# Reading the interface between a minibinder and a receiver domain

The target is a response regulator receiver domain-containing protein from Salinimicrobium, possibly just one domain of it.

Target sequence: MKKERQYFLVDDDATSNLICELNIKRIDPLAAISSFNDPEEALYFIKKNCLPENRECVLFLDINMPSMTGWEFLDAFENFCPEIKRKIRIYILTSAIEEFSGEKKKYPYVSGFFSKPIMSKNLIRVLEDIGATGVQEEKKFYLR

Starting design, a 66-residue minibinder: GPTEKEKKLYLKLKRNKKELEAAVKEMEELLNYGYPEIRQSEIDRGYKVLKELDKAMREYEKKAGL

This is the structural model for those sequences.
């Protein structure tokens, strides 16, 4: 099966990951999705695995995780090699609606901040950011 | 009586149930419309988790007298 996008979902709540997975598949049904309940396992996987060549990689990252916050995850991710960091576009997913102006300055490579649950408008924005909007336009009719 | 930790979990389960119901319903609408890449197995997995959430929520509701 040919997959054009790889999503990494990092959230300690397994049901939140399932909700995100279903919402992604609704908009981008051929995407490859890897879900992690343990943020350290996700970091290890990303660091050790060669990311797919010529595939767009997107990370959806929860903030409020008990063993390691999303901010601590990003601090560790910053130490990864530049090739890995260039290949992954990062979006924060959070249940809290807060101002993140300080965090936006500290983590300027984060492409967006979305409230959970991820919605069609958020995924359309993600696809626009990576230049895949043509696929989305064909599917908009079905989502109405 | 239920603890504060149990109450926080219940509220999280309640939110998750609402959000998962919406996601599954939208997937069902696409399947029924005939969108070819939506599979019944994905919908079935969603319903299985909804049943588990309902069970966990009923356990708290019984303990809390709801």
């Amino acid at each position: 099966m040919k997959k054009e996008r790889q999503y990494f979902l990092v959230d300690d709540d397994a049901t939140s990951n399932l909700i995100c997975e279903l919402n992604i598949k609704r908009i981008d049904p051929l995407a490859a999705i890897s879900s992690f309940n343990d943020p350290e396992e996700a970091l290890y996987f990303i660091k050790k695995n060669c990311l797919p060549e010529n595939r767009e990689c997107v990370l959806f990252l929860d903030i409020n995780m008990p063993s390691m916050t999303g901010w601590e995850f990003l601090d560790a991710f910053e130490n990864f090699c530049p090739e890995i960091k260039r290949k992954i576009r990062i979006y924060i997913l959070t249940s809290a609606i807060e101002e993140f102006s300080g965090e936006k300055k500290k983590y300027p490579y984060v492409s967006g901040f979305f409230s959970k649950p991820i919605m069609s408008k958020n995924l359309i924005r993600v696809l626009e950011d990576i230049g895949a909007t043509g696929v989305q336009e064909e599917k908009k009719f079905y989502l109405r | 009586g239920p603890t504060e930790k149990e109450k926080k979990l219940y509220l999280k389960l309640k939110r998750n149930k609402k959000e998962l119901e919406a996601a599954v319903k939208e997937m069902e609408e696409l399947l029924n419309y005939g969108y070819p890449e939506i599979r019944q197995s994905e919908i079935d997995r969603g319903y299985k988790v909804l049943k588990e959430l309902d069970k966990a929520m009923r356990e708290y509701e019984k303990k809390a007298g709801l």

The site centres on a helical stretch of the target, where Leu18, Ile19 and Leu22 form a hydrophobic patch. Around it lie the charged Asp13, Glu21, Lys25 and Arg26, with residues near Tyr142 forming one edge. The binder meets this surface with two helices and the loop between them.

All structures here are computed, as is every verdict on whether a change strengthens binding, weakens it or leaves it alone; nothing is measured. Each variant is made from the running best, initially the starting design, and compared with it.

## Helix 1 along the hydrophobic patch

What happens with Ala23Gln, in the binder's helix 1? Predicted affinity decreases sharply. Ala23 rests against the target's Leu22, whereas the glutamine variant cannot be placed on the target with confidence. A long polar side chain probably fits poorly where a methyl group meets a leucine.

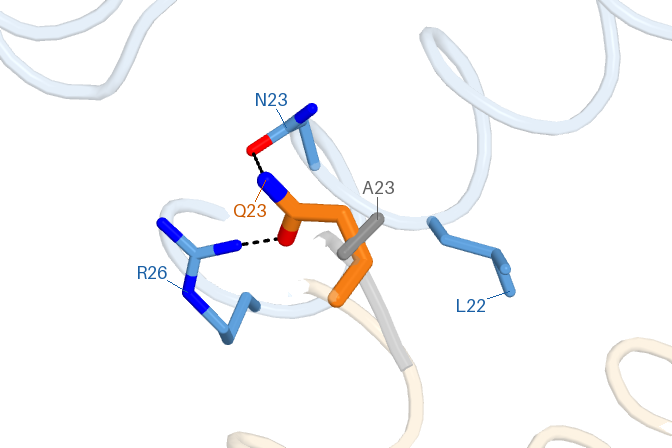
Ala23Gln beside the target's Leu22, Asn23 and Arg26, with the old side chain gray, the new one orange and the target's residues blue. Throughout, dashed lines are the polar contacts of just the one model drawn; the text follows the consensus of the predictions, so the two can differ.

How does Leu20Tyr fare, a turn earlier in the same helix? It comes out far behind in the prediction. Leu20 nestles against the target's Leu18 and Ile19, and with tyrosine no reliable complex emerges. The rigid ring and its hydroxyl may be too much for this aliphatic surface to accommodate.

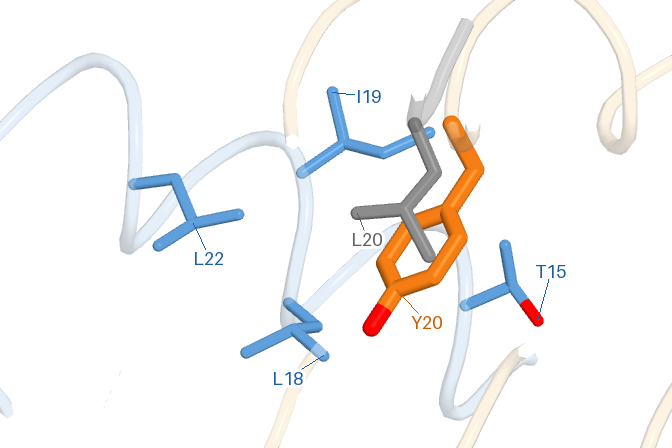
Leu20Tyr with the target's Thr15, Leu18, Ile19 and Leu22.

What does Val24Phe, also in helix 1, do? This variant is much less likely to bind, by the model. Val24 only grazes the target's Leu22, yet phenylalanine leaves the binding arrangement uncertain. So faint a contact hardly explains the result, though the larger ring might crowd the interface or the binder's own helices.

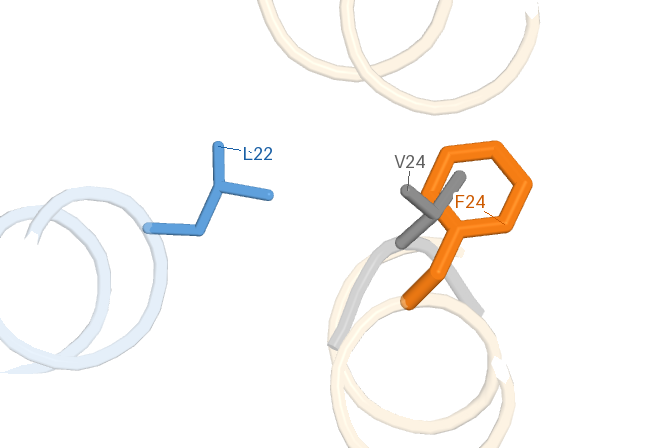
Val24Phe next to the target's Leu22.

## Helix 1 from the target's Asp13 to its Arg26

Where does Asn16Asp, in helix 1, leave the design? Predicted affinity is about the same, and the change is not kept. Asn16 hydrogen-bonds to the target's Asp13 and touches Thr15. Aspartate keeps the Thr15 contact but trades the hydrogen bond for a close approach of like charges.

Elsewhere, binder Met27 and Glu37 gain contacts with target Lys25 and Leu30, respectively, while binder Lys12 and Tyr33 lose their packing against target Asp13 and Tyr142. These shifts may offset one another.

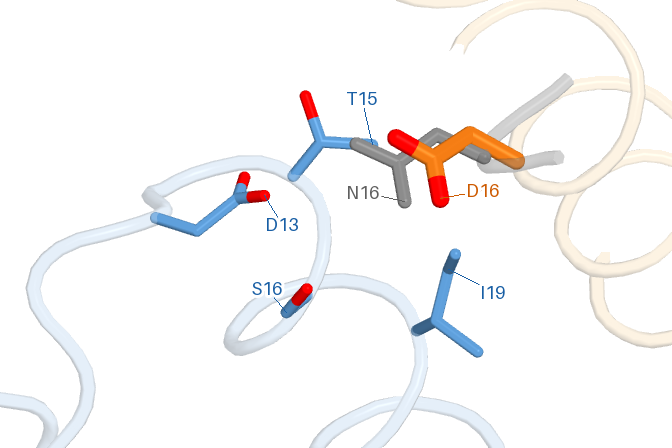
Asn16Asp among the target's Asp13, Thr15, Ser16 and Ile19.

What follows from Lys12Tyr, earlier in helix 1? Predicted affinity is much lower. Lys12 lies against the target's Asp13 and forms a salt bridge with it, while the tyrosine variant has no dependable placement. Tyrosine carries no positive charge, so losing that pairing is a likely cause.

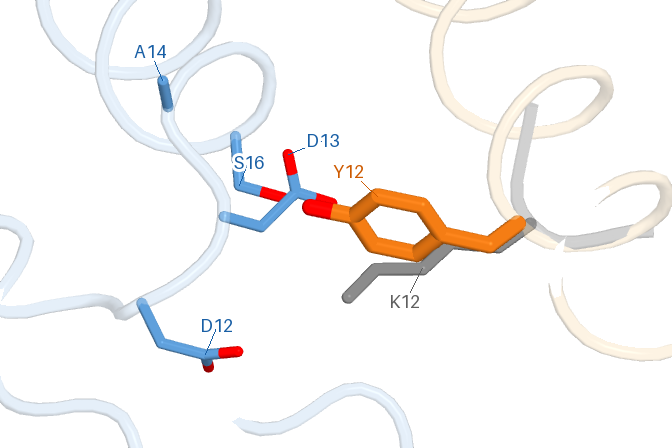
Lys12Tyr laid onto the earlier design's pose, near the target's Asp12, Asp13, Ala14 and Ser16.

How does Met27Glu, later in helix 1, compare? It is far inferior by the score. Met27 presses against the target's Arg26, but glutamate only brushes Leu22, Lys25 and Arg26, and binder Tyr33 loses touch with target Tyr142. Despite the positive charges nearby, no salt bridge forms. This spot seems to call for nonpolar contact, which the hydrocarbon stems of lysine and arginine can provide.

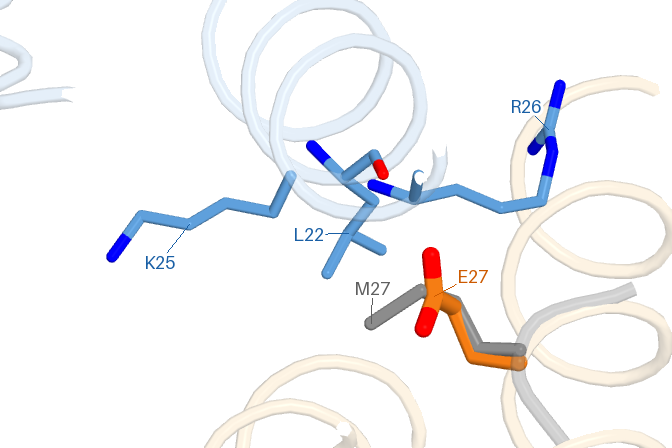
Met27Glu facing the target's Leu22, Lys25 and Arg26.

What is the effect of Leu20Ile, which swaps isomers in helix 1? Predicted affinity decreases steeply. Leucine's fit against the target's Leu18 and Ile19 gives way to a complex that cannot be modelled with confidence. Isoleucine is similarly hydrophobic but branches closer to the backbone. Together with the tyrosine result, this suggests that shape matters here.

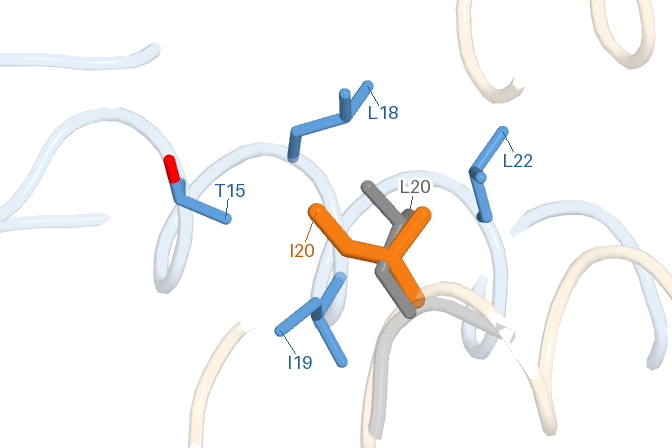
Leu20Ile superimposed on the earlier design's pose, with the target's Thr15, Leu18, Ile19 and Leu22.

What comes of Glu26Asn, in helix 1? Predicted affinity increases, and this variant becomes the running best. Glu26 both touches the target's Arg26 and forms a salt bridge with it. Asparagine keeps the contact without the bridge, and binder Glu37 gains a contact with target Leu30. The shorter, neutral side chain may let this end of the binder settle more comfortably, so a salt bridge in a model is not always worth preserving.

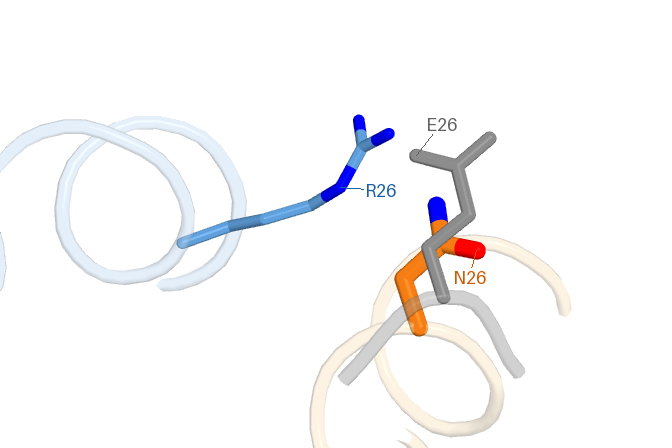
Glu26Asn alongside the target's Arg26.

How does Leu20Ile fare with Asn26 now in the binder? It comes out far behind the new running best in the prediction. Leucine contacts the target's Leu18 and Ile19 as before, and isoleucine again yields no trustworthy arrangement. The apparent shape preference holds in both backgrounds.

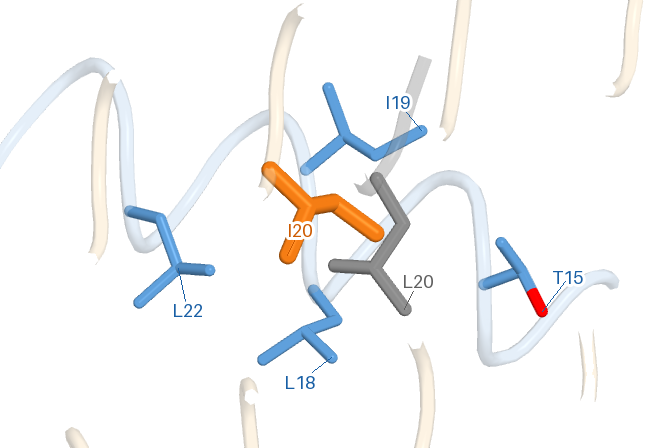
Leu20Ile opposite the target's Thr15, Leu18, Ile19 and Leu22.

## Both helices around the target's Glu21 and Leu22

What does Arg45Gln do in the binder's helix 2? Predicted affinity is far lower. Arg45 forms a salt bridge with the target's Glu21, whereas glutamine merely skims Leu18. Being shorter and uncharged, it presumably lacks both the reach and the attraction to engage Glu21.

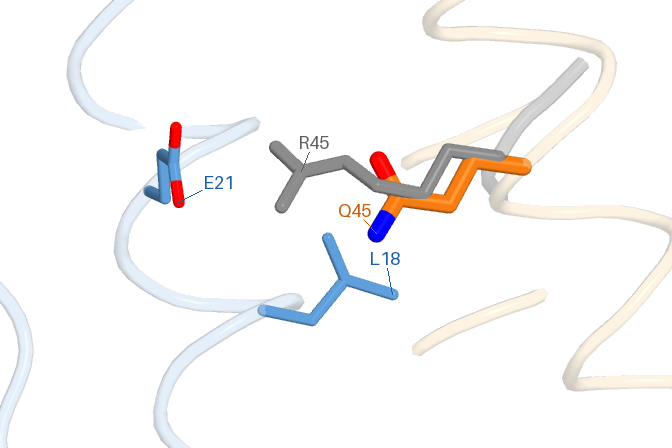
Arg45Gln with the target's Leu18 and Glu21.

Back in helix 1, how does Ala23Gly turn out? By the model, the variant is much less likely to bind. Glycine removes the methyl group that meets the target's Leu22, and the binder's placement becomes unreliable. Glycine also tends to destabilize helices. Since glutamine does poorly too, the position appears to suit a side chain that is small but still offers some nonpolar surface.

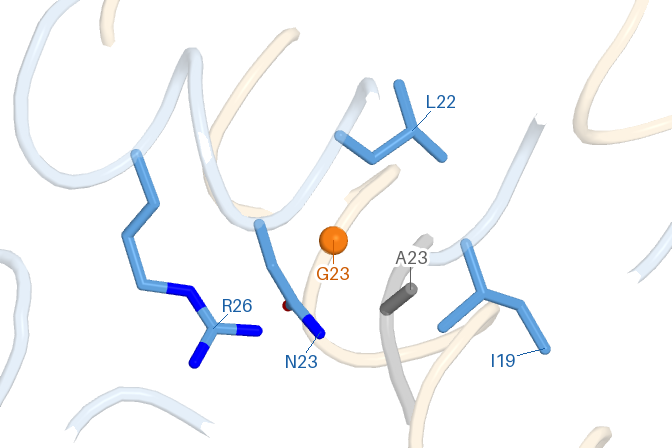
Ala23Gly near the target's Ile19, Leu22, Asn23 and Arg26.

What happens when Arg45Phe puts a ring in helix 2? Predicted affinity decreases greatly. Phenylalanine cannot reproduce arginine's salt bridge to the target's Glu21, and no convincing bound structure results. Neither a neutral polar group nor a hydrophobic ring substitutes for arginine, which points to the charge pair as the important feature.

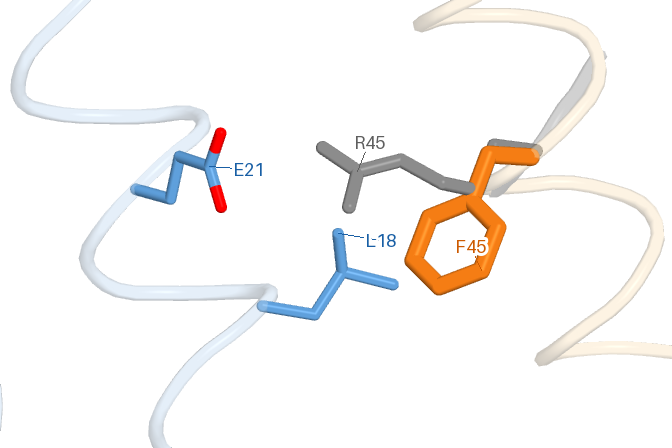
Arg45Phe beside the target's Leu18 and Glu21.

## The two ends of the interface

How does Tyr35Phe, in the binder's connecting loop, compare? It comes out roughly level in the prediction, so Tyr35 stays. In the running best, tyrosine leans on the target's Tyr142; phenylalanine touches both Tyr142 and Lys139. Binder Glu37 gains a salt bridge to target Lys139, while binder Arg45 comes close to the like-charged target Lys25. On balance, the hydroxyl seems dispensable.

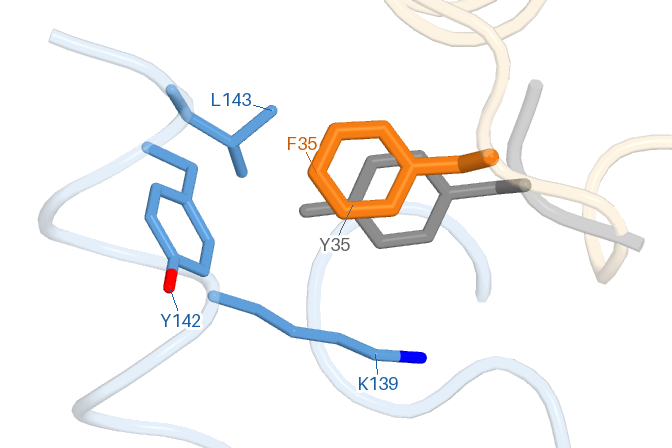
Tyr35Phe with the target's Lys139, Tyr142 and Leu143.

What does Lys12Tyr do in the design carrying Asn26? It is far inferior by the score. Lysine again supplies packing and a salt bridge at the target's Asp13, and tyrosine again leaves the complex in doubt. The change further along helix 1 does not appear to compensate.

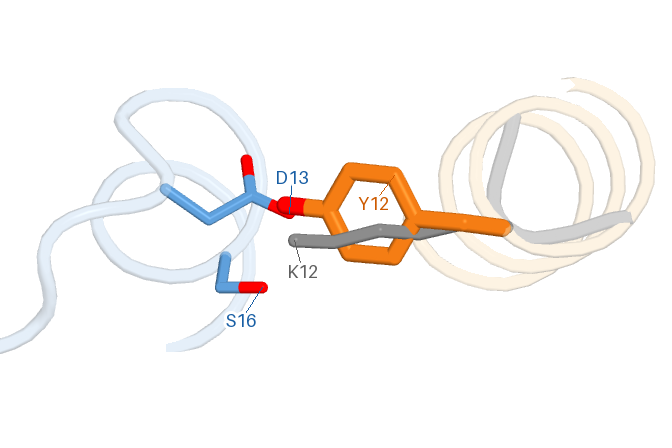
Lys12Tyr overlaid on the earlier design's pose, by the target's Asp13 and Ser16.

What about an aliphatic side chain there, Lys12Leu? Predicted affinity is much lower. Leucine offers no charge to pair with the target's Asp13, and the model finds no secure position for the binder. With aromatic and aliphatic replacements faring alike, the missing positive charge is the simplest explanation.

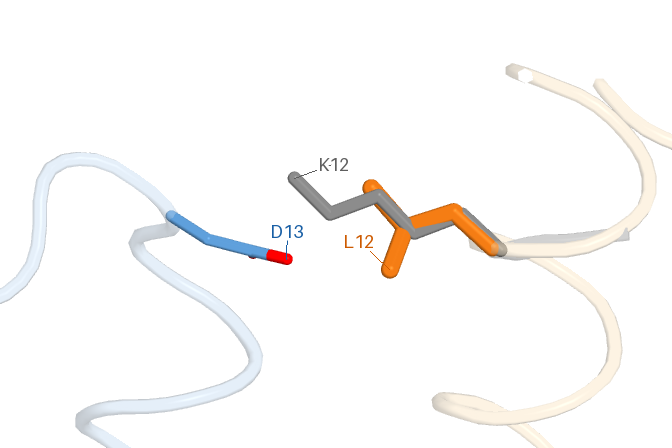
Lys12Leu placed on the earlier design's pose, next to the target's Asp13.

Where does Tyr33Ser, at the end of helix 1, leave things? Predicted affinity is essentially unchanged, and Tyr33 is retained. In the running best, this tyrosine has no consistent contact with the target. Serine makes only glancing contact with target Arg144, and binder Glu42 loses its packing against target Lys25. The ring probably contributes little at this edge.

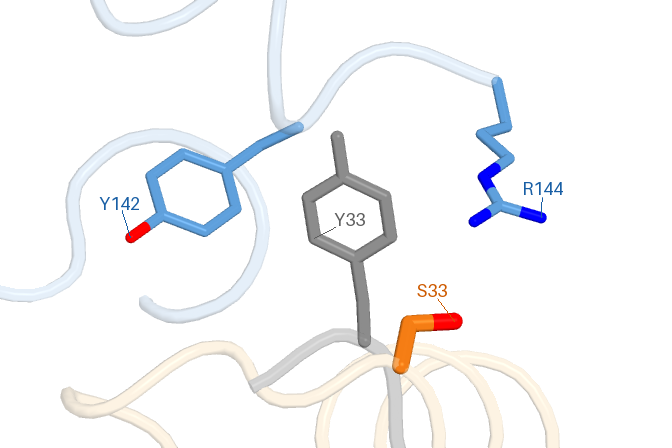
Tyr33Ser near the target's Tyr142 and Arg144.

## The flanks of the hydrophobic patch

What is the effect of Met27Leu, in helix 1? Predicted affinity is higher, and the variant becomes the running best, carrying Asn26 with it. Methionine at this stage contacts the target's Leu22 and Arg26; leucine keeps both and adds Lys25. A less flexible hydrophobic side chain may sit more readily against Leu22 and the stems of its charged neighbours.

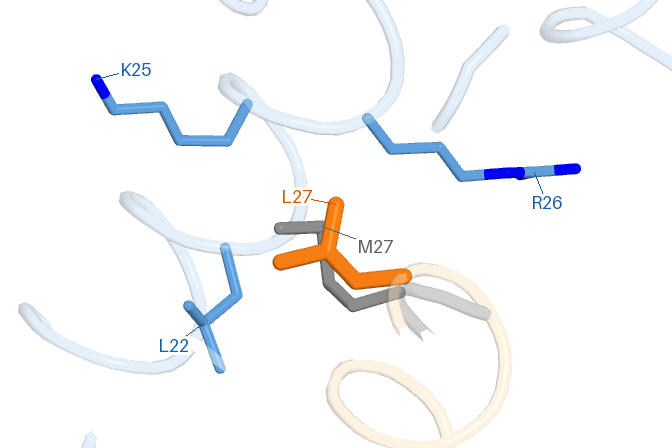
Met27Leu with the target's Leu22, Lys25 and Arg26.

How does Leu27Val then fare at the same position? The two designs are about even by the score, and Leu27 remains. Where leucine reaches the target's Leu22, Lys25 and Arg26, valine meets only Leu22. The added Lys25 contact is therefore unlikely to explain leucine's advantage over methionine by itself. Compact, nonpolar contact with Leu22 better fits all the results here, including glutamate's.

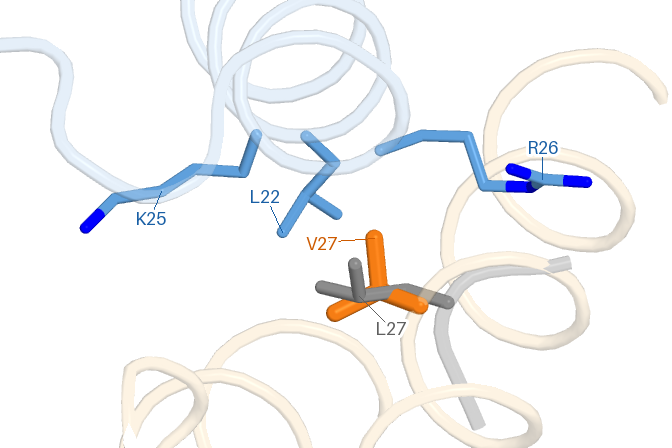
Leu27Val opposite the target's Leu22, Lys25 and Arg26.

What follows from lengthening a helix 1 amide with Asn16Gln? Predicted affinity holds about steady, and Asn16 is kept. Glutamine preserves the hydrogen bond to the target's Asp13 and the contact with Thr15, adding a hydrogen bond to Ser16 and a contact with Ile19. Binder Lys12, however, loses its packing against Asp13. That loss, or the cost of ordering a longer side chain, may cancel the additions.

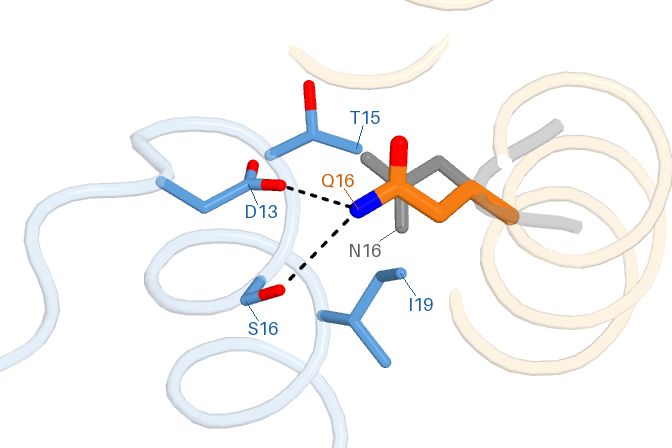
Asn16Gln among the target's Asp13, Thr15, Ser16 and Ile19.

## The interface as a whole

The best design overall is Glu26Asn/Met27Leu. Its predicted affinity is higher than the starting design's, and its interface is modelled with confidence.

Final sequence: GPTEKEKKLYLKLKRNKKELEAAVKNLEELLNYGYPEIRQSEIDRGYKVLKELDKAMREYEKKAGL

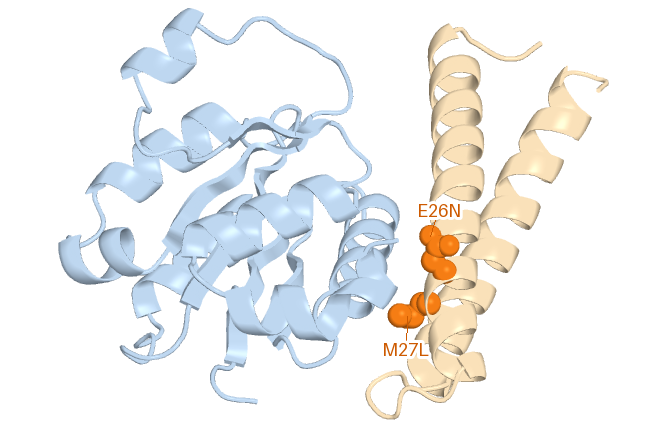
The whole final complex, with the target pale blue, the binder pale orange and the side chains of Glu26Asn/Met27Leu as orange spheres.

Against this target, the predictions favor a closely fitted hydrophobic centre: leucine at binder position 20 for the target's Leu18 and Ile19, and alanine at 23 for Leu22. Position 27 suits a compact hydrophobic residue, either leucine or, about equally, valine.

Around that centre, they favor positive charges facing the target's acids, with binder Lys12 paired to Asp13 and binder Arg45 to Glu21. The reverse does not hold at the target's Arg26, where neutral asparagine at binder position 26 is preferred to glutamate. Binder positions 16, 33 and 35 tolerate the changes tried. The binder's Glu19, Leu30, Glu37, Glu42 and Val49 also contact the target, but no variant tests them.

The predictions weigh against replacing the positive charges at binder positions 12 and 45 with neutral side chains, placing glutamate at 27 or putting a bulky ring at 24. They also discourage reshaping Leu20 or Ala23, where even moving or removing a methyl group sharply lowers predicted affinity.